# Side-chain recognition between a helical minibinder and a GIY-YIG domain protein

The target was a GIY-YIG domain-containing protein from Pseudomonadota, and the sequence used may represent a single domain of it. Its binding site combined exposed aromatic and aliphatic side chains, carried on helices and loops, with charged residues around them.

Target sequence: MRQGWVYIMASGRSGTLYTGVTSDLIRRVWQHREGMLEGFTKRYNCKRLVWYEGPAQIEAAISREKAIKAWQRAWKLRAIEAMNPDWDDLWPGLFGDGMSPEAWLATHFPEAGRD

Starting minibinder, 94 residues: SKLKRAARRLRRRVGKMDSELAKESFIYLYAIFKADIERRARKYPHLRKLARRYKRRARAIGNEFFAAEPGEIAEVLEKLISLAEEYIRAVEAQ

This is the structural model for those sequences.
């Protein structure tokens, strides 16, 4: 029952790409976006989630990530554009359905009368 | 303020959250908190040192959040709520 996701971060449209695998897509992408991971994505500002695949069995996701890392850049671009032709940042749709933080909190924790 | 309301709402529920709700709540509170820090530092230059201190402390809790096991996430969220409550008091004392 261990889930895995394969994902691609980008610095922008047709920008620098980073391929990764994780057991928790939301927390991992959040960490990239907040600049909390030293290395490639911080150095090259790869903070836009442009593609992901999953959930799948974690071992399958690891194998898939290895395969995608071996792709030529042109193959990665084609895969991104097939599913995300405008290179939208997929983060808002992944989490919160594009809601503002305040709207999300009001929805899930409505004020129940005055205390 | 948006931050004060968010902290109050989450304080009421944090002891009863499952890990998925706590995870989502953390990300939203962190965003509201960071935005409030940045907004006040822009508007009130005398708050710049306080803003840097709380931004650093919030980031440290963010690192705990990433490292947390599912059963620990609510506890880490409670730390962020407490920090936000402390920050609000510190700002209001200025």
């Amino acid at each position: 029952m261990r889930q895995g996701w394969v994902y691609i971060m980008a610095s922008g449209r047709s920008g620098t790409l980073y391929t990764g695998v994780t057991s928790d897509l939301i927390r991992r992408v959040w960490q990239h976006r907040e600049g909390m991971l030293e290395g490639f994505t911080k150095r090259y500002n790869c903070k836009r989630l442009v593609w992901y695949e999953g959930p799948a069995q974690i071992e399958a996701a690891i194998s898939r990530e290895k395969a995608i890392k071996a792709w030529q850049r042109a193959w990665k671009l084609r895969a991104i554009e097939a599913m995300n032709p405008d290179w939208d940042d997929l983060w808002p749709g992944l989490f919160g359905d594009g809601m503002s933080p305040e709207a999300w909190l009001a929805t899930h924790f409505p004020e129940a009368g005055r205390d | 303020s948006k931050l004060k309301r968010a902290a109050r709402r989450l304080r009421r529920r944090v002891g009863k959250m499952d890990s998925e709700l706590a995870k989502e709540s953390f990300i939203y509170l962190y965003a509201i908190f960071k935005a409030d820090i940045e907004r006040r530092a822009r508007k009130y230059p005398h708050l710049r040192k306080l803003a840097r201190r709380y931004k650093r402390r919030a980031r440290a809790i963010g690192n705990e959040f990433f490292a947390a096991e599912p059963g620990e996430i609510a506890e880490v969220l409670e730390k962020l709520i407490s920090l936000a409550e402390e920050y609000i008091r510190a700002v209001e004392a200025q």

All structures and effects on binding described here were computed, and none was tested by experiment.

In the starting model, binder helix 1 lay against target L105, A106 and F109 and formed salt bridges with target E102, E111 and D115. Helix 2 ran across target W30, W91, F95, P101 and W104, while helix 3 met the target segment from R27 to M36. Each variant was made from the running best, initially the starting design, and compared with it.

## 1. F65->R

The substitution F65->R, in binder helix 3, was predicted to impair binding severely. The phenylalanine had rested against target R27 and W30, with its backbone hydrogen-bonded to R27. With arginine, the binder could not be placed reliably on the target. A likely reason is that the change removed an aromatic partner for W30 while bringing a positive charge next to R27.

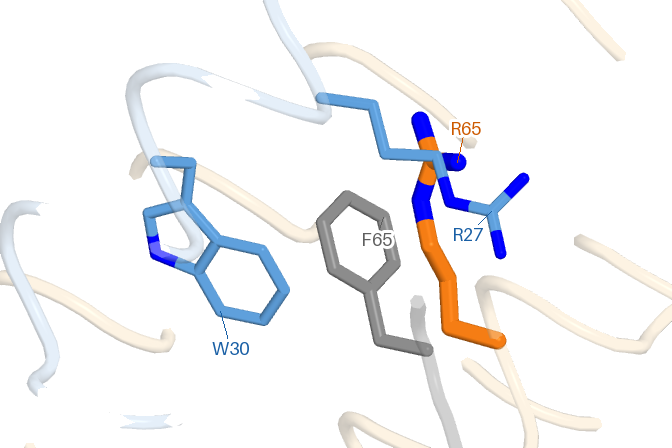
Binder F65->R beside target R27 and W30, with the old side chain in gray, the new one in orange and target residues in blue. Throughout, dashed lines are the polar contacts of just the one model drawn; the text follows the consensus of the predictions, so the two can differ.

## 2. R13->H

Predicted binding was essentially unchanged by R13->H in helix 1. Arginine and histidine both lay against target F109. Each has a flat group that can cover part of an aromatic ring, which may explain their equivalence here. The running best kept its arginine.

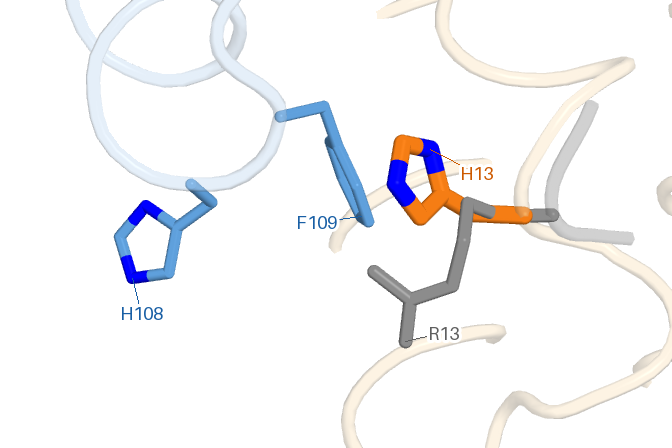
Binder R13->H with target H108 and F109.

## 3. R9->Y

Also in helix 1, R9->Y made no appreciable difference to predicted binding and was not adopted. The arginine had contacted target A106, F109 and E111, forming a salt bridge with the last, whereas tyrosine only grazed target L105. Binder R8 also lost its salt bridge to target E111, and binder Y28 its contact with L105. The contacts did not explain why these losses cost so little.

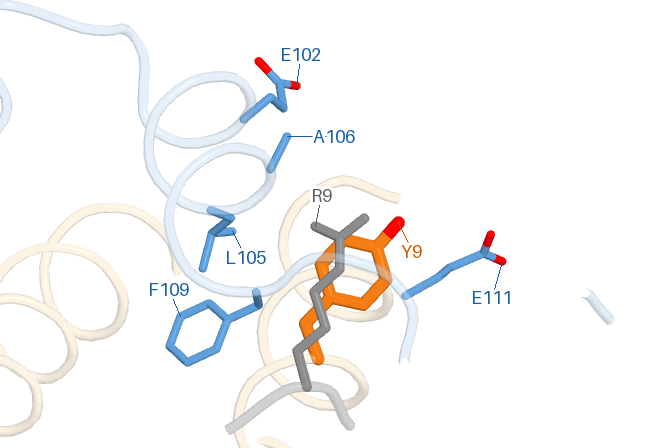
Binder R9->Y among target E102, L105, A106, F109 and E111.

## 4. S25->Q

With S25->Q in helix 2, predicted binding was much weaker. The serine had made only glancing contact with target W104 and F109, and the variant gave no dependable model of the complex. Sparse contact need not mean spare room: the small serine may have allowed neighboring binder residues to approach these rings closely.

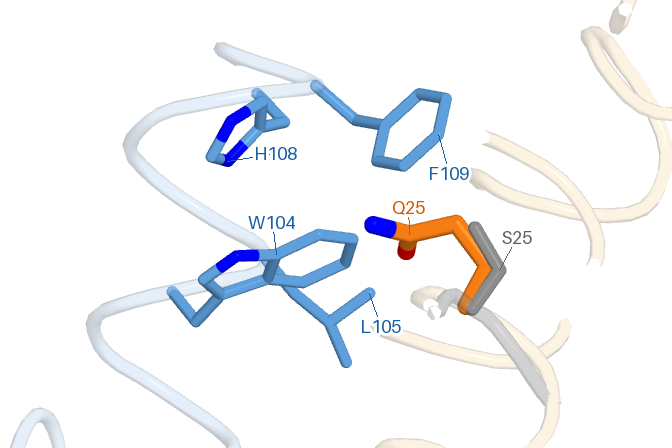
Binder S25->Q, overlaid on the earlier design's pose, with target W104, L105, H108 and F109.

## 5. S25->W

At the same position, S25->W was predicted to impair binding, though less severely than glutamine. Tryptophan might in principle have stacked with target W104 or F109, but the binder's placement was again uncertain. Both results suggested limited space. Size alone could not explain their order, and the aromatic ring may have suited the nonpolar surroundings better than an amide did. Serine stayed.

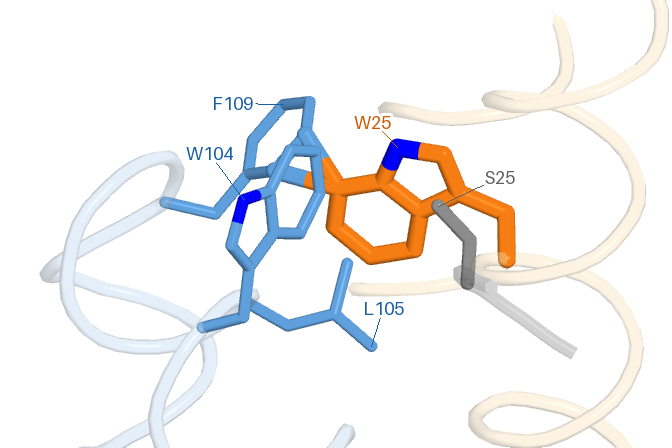
Binder S25->W near target W104, L105 and F109.

## 6. G62->M

In helix 3, G62->M led to far weaker predicted binding. The glycine had sat just within reach of target W30 and M36, and with methionine no convincing bound arrangement emerged. Although methionine generally favors helices and suits such nonpolar partners, the helix probably passed too close to the target to accommodate it.

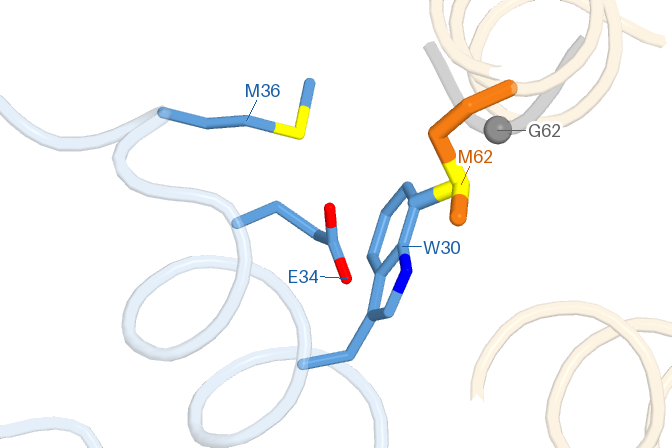
Binder G62->M with target W30, E34 and M36.

## 7. N63->Y

One residue further along, N63->Y was predicted to improve binding. Asparagine had scarcely reached target M36, whereas tyrosine settled against it, and binder F66 gained a contact with target L37. Aromatic rings pair well with methionine's polarizable, sulfur-containing side chain, so better coverage of this target loop plausibly accounted for the gain. The variant became the running best.

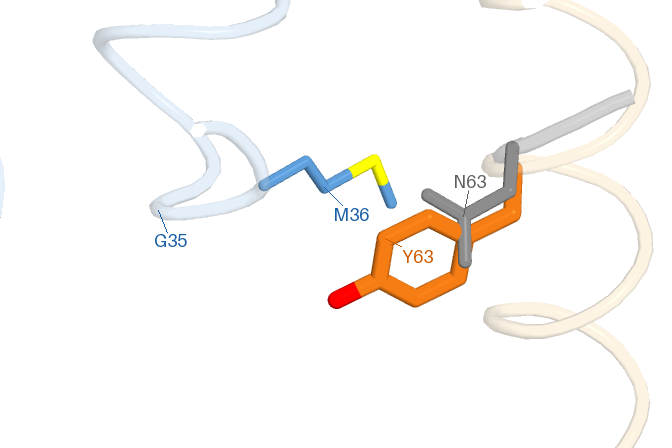
Binder N63->Y beside target G35 and M36.

## 8. A31->M

Predicted binding was weaker after A31->M in helix 2. Alanine had lightly brushed target P101, and methionine made fuller contact with it, so the contacts alone did not account for the result. The longer side chain may have fitted only at the cost of strain or lost flexibility. Alanine was retained.

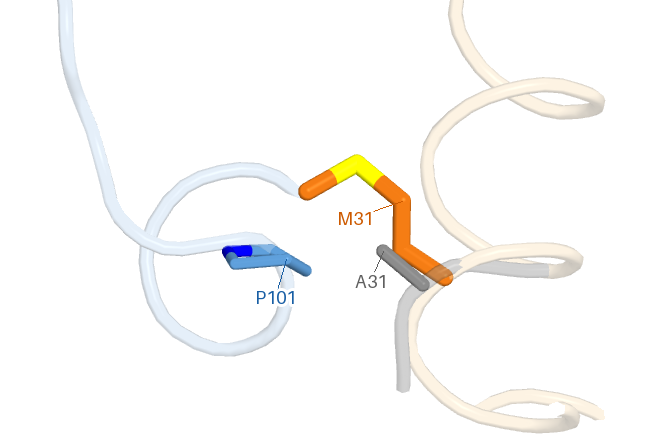
Binder A31->M next to target P101.

## 9. F26->I

The helix 2 substitution F26->I was predicted to impair binding and was set aside. Phenylalanine had leaned on target W30, but isoleucine maintained no contact with the target, and binder K23 no longer lay against target R27. The shorter, branched side chain apparently could not span the distance to the tryptophan.

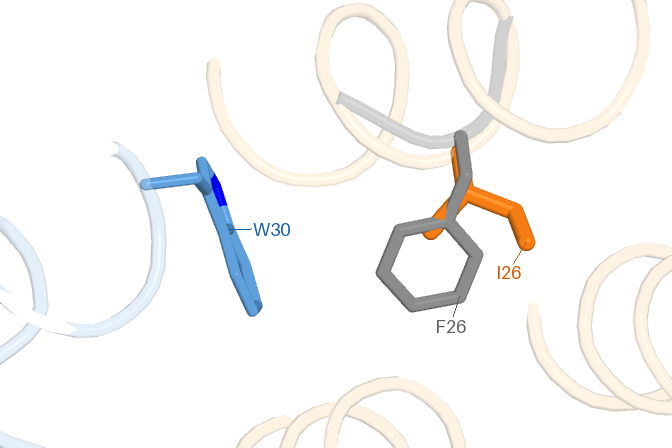
Binder F26->I with target W30.

## 10. I32->A

Shortening another helix 2 side chain, I32->A, left predicted binding about the same. Isoleucine had been in firm contact with target P101, which alanine hardly reached. That contact therefore seemed to contribute little, or its loss was offset by alanine's strong preference for helices. The running best kept isoleucine.

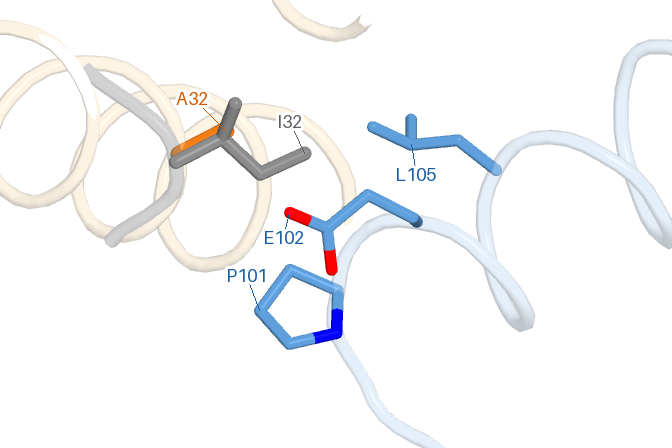
Binder I32->A near target P101, E102 and L105.

## 11. Y28->M

Predicted binding was stronger with Y28->M in helix 2. Methionine touched the same target residues as tyrosine had: F95, P101, W104 and L105. Elsewhere, binder R9 gained contact with target L105, and binder F66 exchanged target L37 for R28.

Because the partners at position 28 were unchanged, the gain may have reflected the quality of the fit. A flexible side chain could follow this hydrophobic surface more closely than a rigid ring, with no hydroxyl to accommodate. The substitution joined N63->Y in the running best.

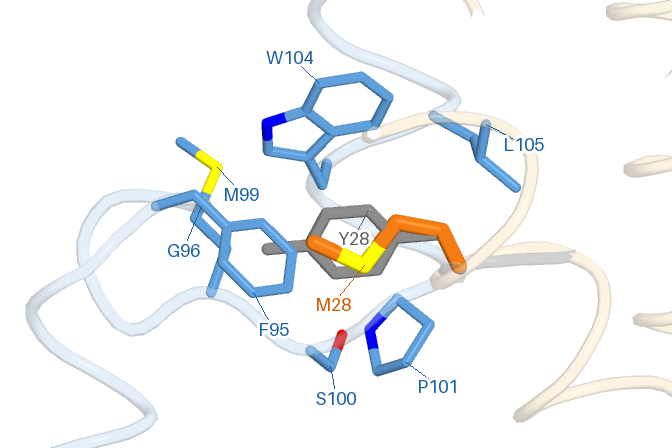
Binder Y28->M among target residues including F95, P101, W104 and L105.

## 12. R12->K

The conservative substitution R12->K in helix 1 was neutral for predicted binding and was not carried forward. Although the arginine had paired with target D115 in the starting model, in the running best it only skimmed target P110, E111 and A112. Lysine made no persistent contact, so there appeared to be little to lose.

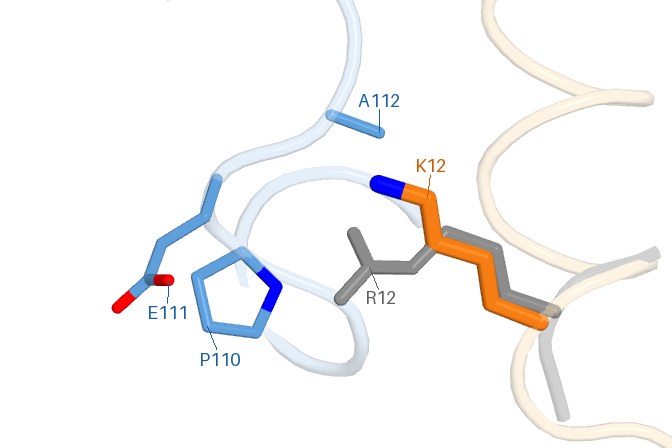
Binder R12->K with target P110, E111 and A112.

## 13. K23->Y

In helix 2, K23->Y was predicted to impair binding greatly. Lysine had formed a salt bridge with target D24 while lying along target R27. Tyrosine hydrogen-bonded to D24 and to the backbone of R27, and rested against target I26 and R27. Binder F66 meanwhile lost contact with target R28. The new neutral interactions apparently could not replace the charge pair, and the ring may also have disturbed nearby packing. Lysine remained.

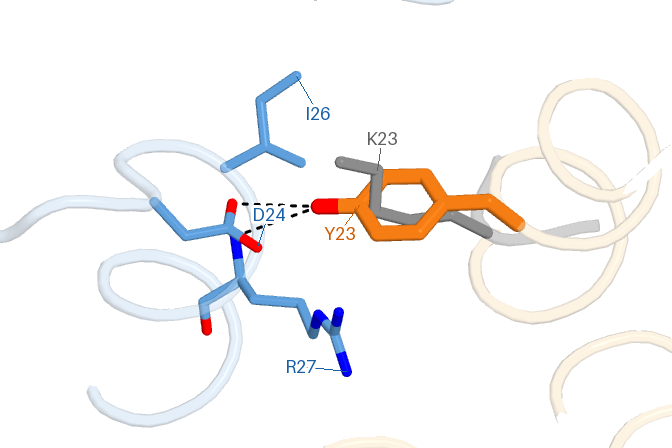
Binder K23->Y beside target D24, I26 and R27.

## 14. F66->L

The helix 3 substitution F66->L gave stronger predicted binding and entered the running best. Phenylalanine had contacted target R28 and Q31 and made a backbone hydrogen bond to target R27. Leucine gave up that bond and the R28 contact, and nestled among target R27, W30, Q31 and M36. The smaller aliphatic group probably sat more easily against the target helix near W30 than the broad ring had.

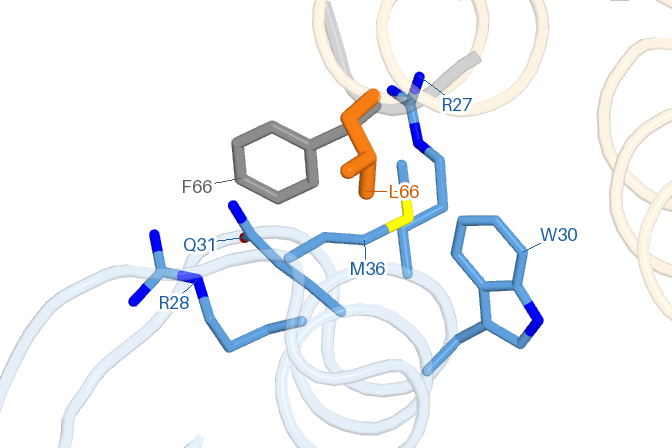
Binder F66->L with target R27, R28, W30, Q31 and M36.

## 15. M28->L

Predicted binding became weaker with M28->L in helix 2, so methionine was kept. Leucine preserved the contacts with target F95, P101 and W104 but lost the one with L105. Tyrosine had reached all of these and still ranked below methionine, so touching L105 was not the whole explanation. Together, the variants suggested that a long, unbranched, flexible side chain fitted this patch best.

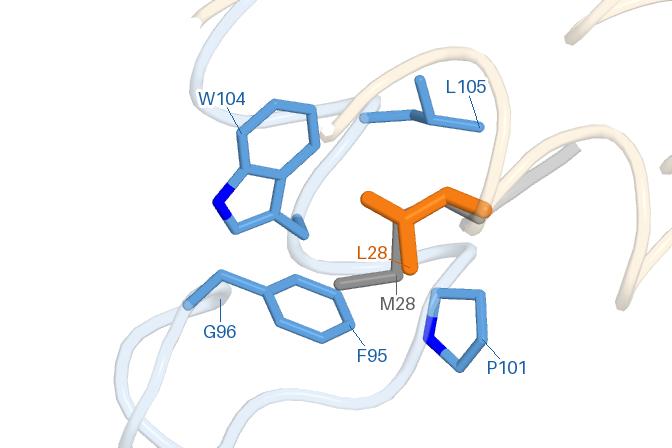
Binder M28->L among target F95, G96, P101, W104 and L105.

## 16. L66->V

In helix 3, L66->V had little effect on predicted binding, and leucine stayed. Valine still met target W30 and Q31 but no longer reached R27 or M36. This suggested that leucine's advantage over phenylalanine came from a compact nonpolar group seated by W30, with the outer contacts mattering less.

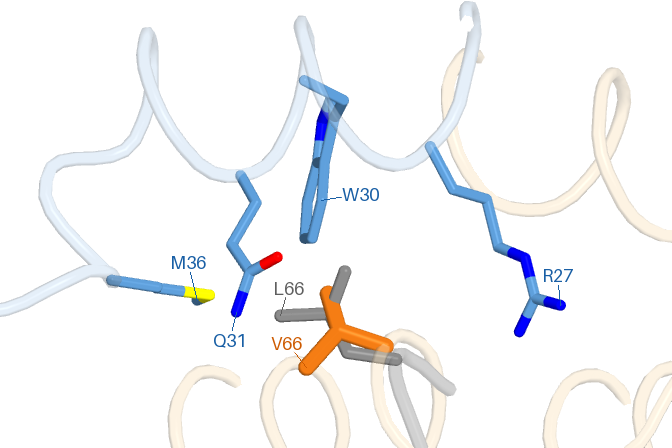
Binder L66->V near target R27, W30, Q31 and M36.

## 17. R12->M

Removing a charge from helix 1 with R12->M left predicted binding much as it was, and the running best stood. Arginine had only marginal contact with target E111 and A112, and methionine had no lasting contact. As with lysine, the result was consistent with a position at the fringe of the interface.

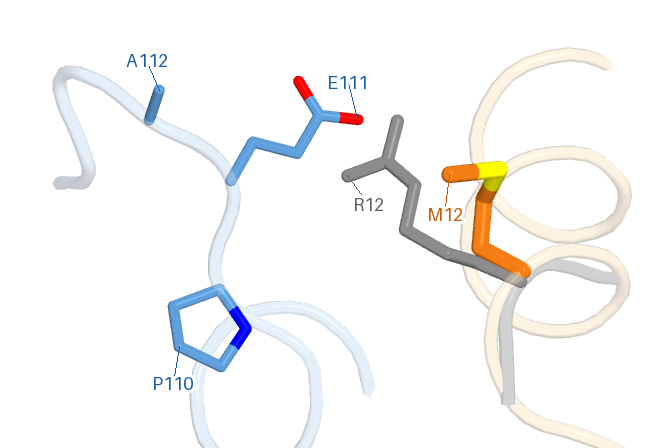
Binder R12->M with target P110, E111 and A112.

## The resulting design

The best design overall was variant 14, which carried Y28->M + N63->Y + F66->L. Its predicted binding was much stronger than that of the starting design, and its interface was modeled with confidence.

Final sequence: SKLKRAARRLRRRVGKMDSELAKESFIMLYAIFKADIERRARKYPHLRKLARRYKRRARAIGYEFLAAEPGEIAEVLEKLISLAEEYIRAVEAQ

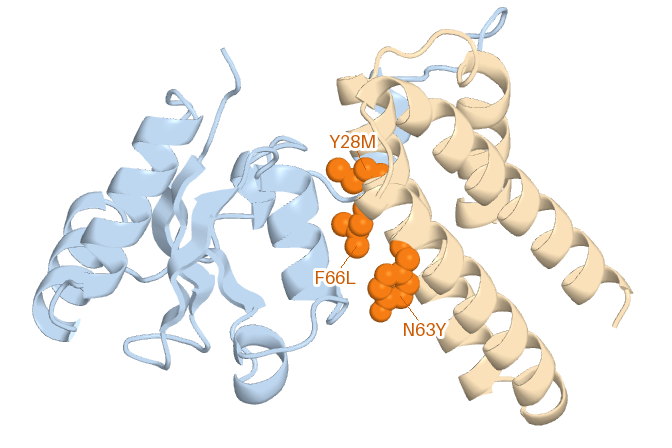
The whole final complex, with the target in pale blue, the binder in pale orange and the substituted binder side chains M28, Y63 and L66 as orange spheres.

## What the target wants from a binder

The predictions favored closely fitted cover for two hydrophobic regions. Around target W30 and M36, this meant aromatic residues at binder positions 26, 63 and 65, and a compact aliphatic one, leucine or valine, at 66. On the patch formed by target F95, P101, W104 and L105, flexible methionine at binder position 28 was preferred to tyrosine or leucine. Among the charged contacts tested, the predictions most clearly favored lysine at binder position 23, opposite target D24.

They also favored keeping binder S25, A31 and G62 small. The changes to avoid were added bulk at those positions, arginine at 65, isoleucine in place of the ring at 26, and tyrosine in place of the charge at 23. Binder positions 9, 12, 13 and 32 tolerated the substitutions tried but gained nothing from them. Across the series, additional contact did not by itself bring stronger predicted binding, which appeared to depend on whether the shape and charge of a side chain suited its surroundings.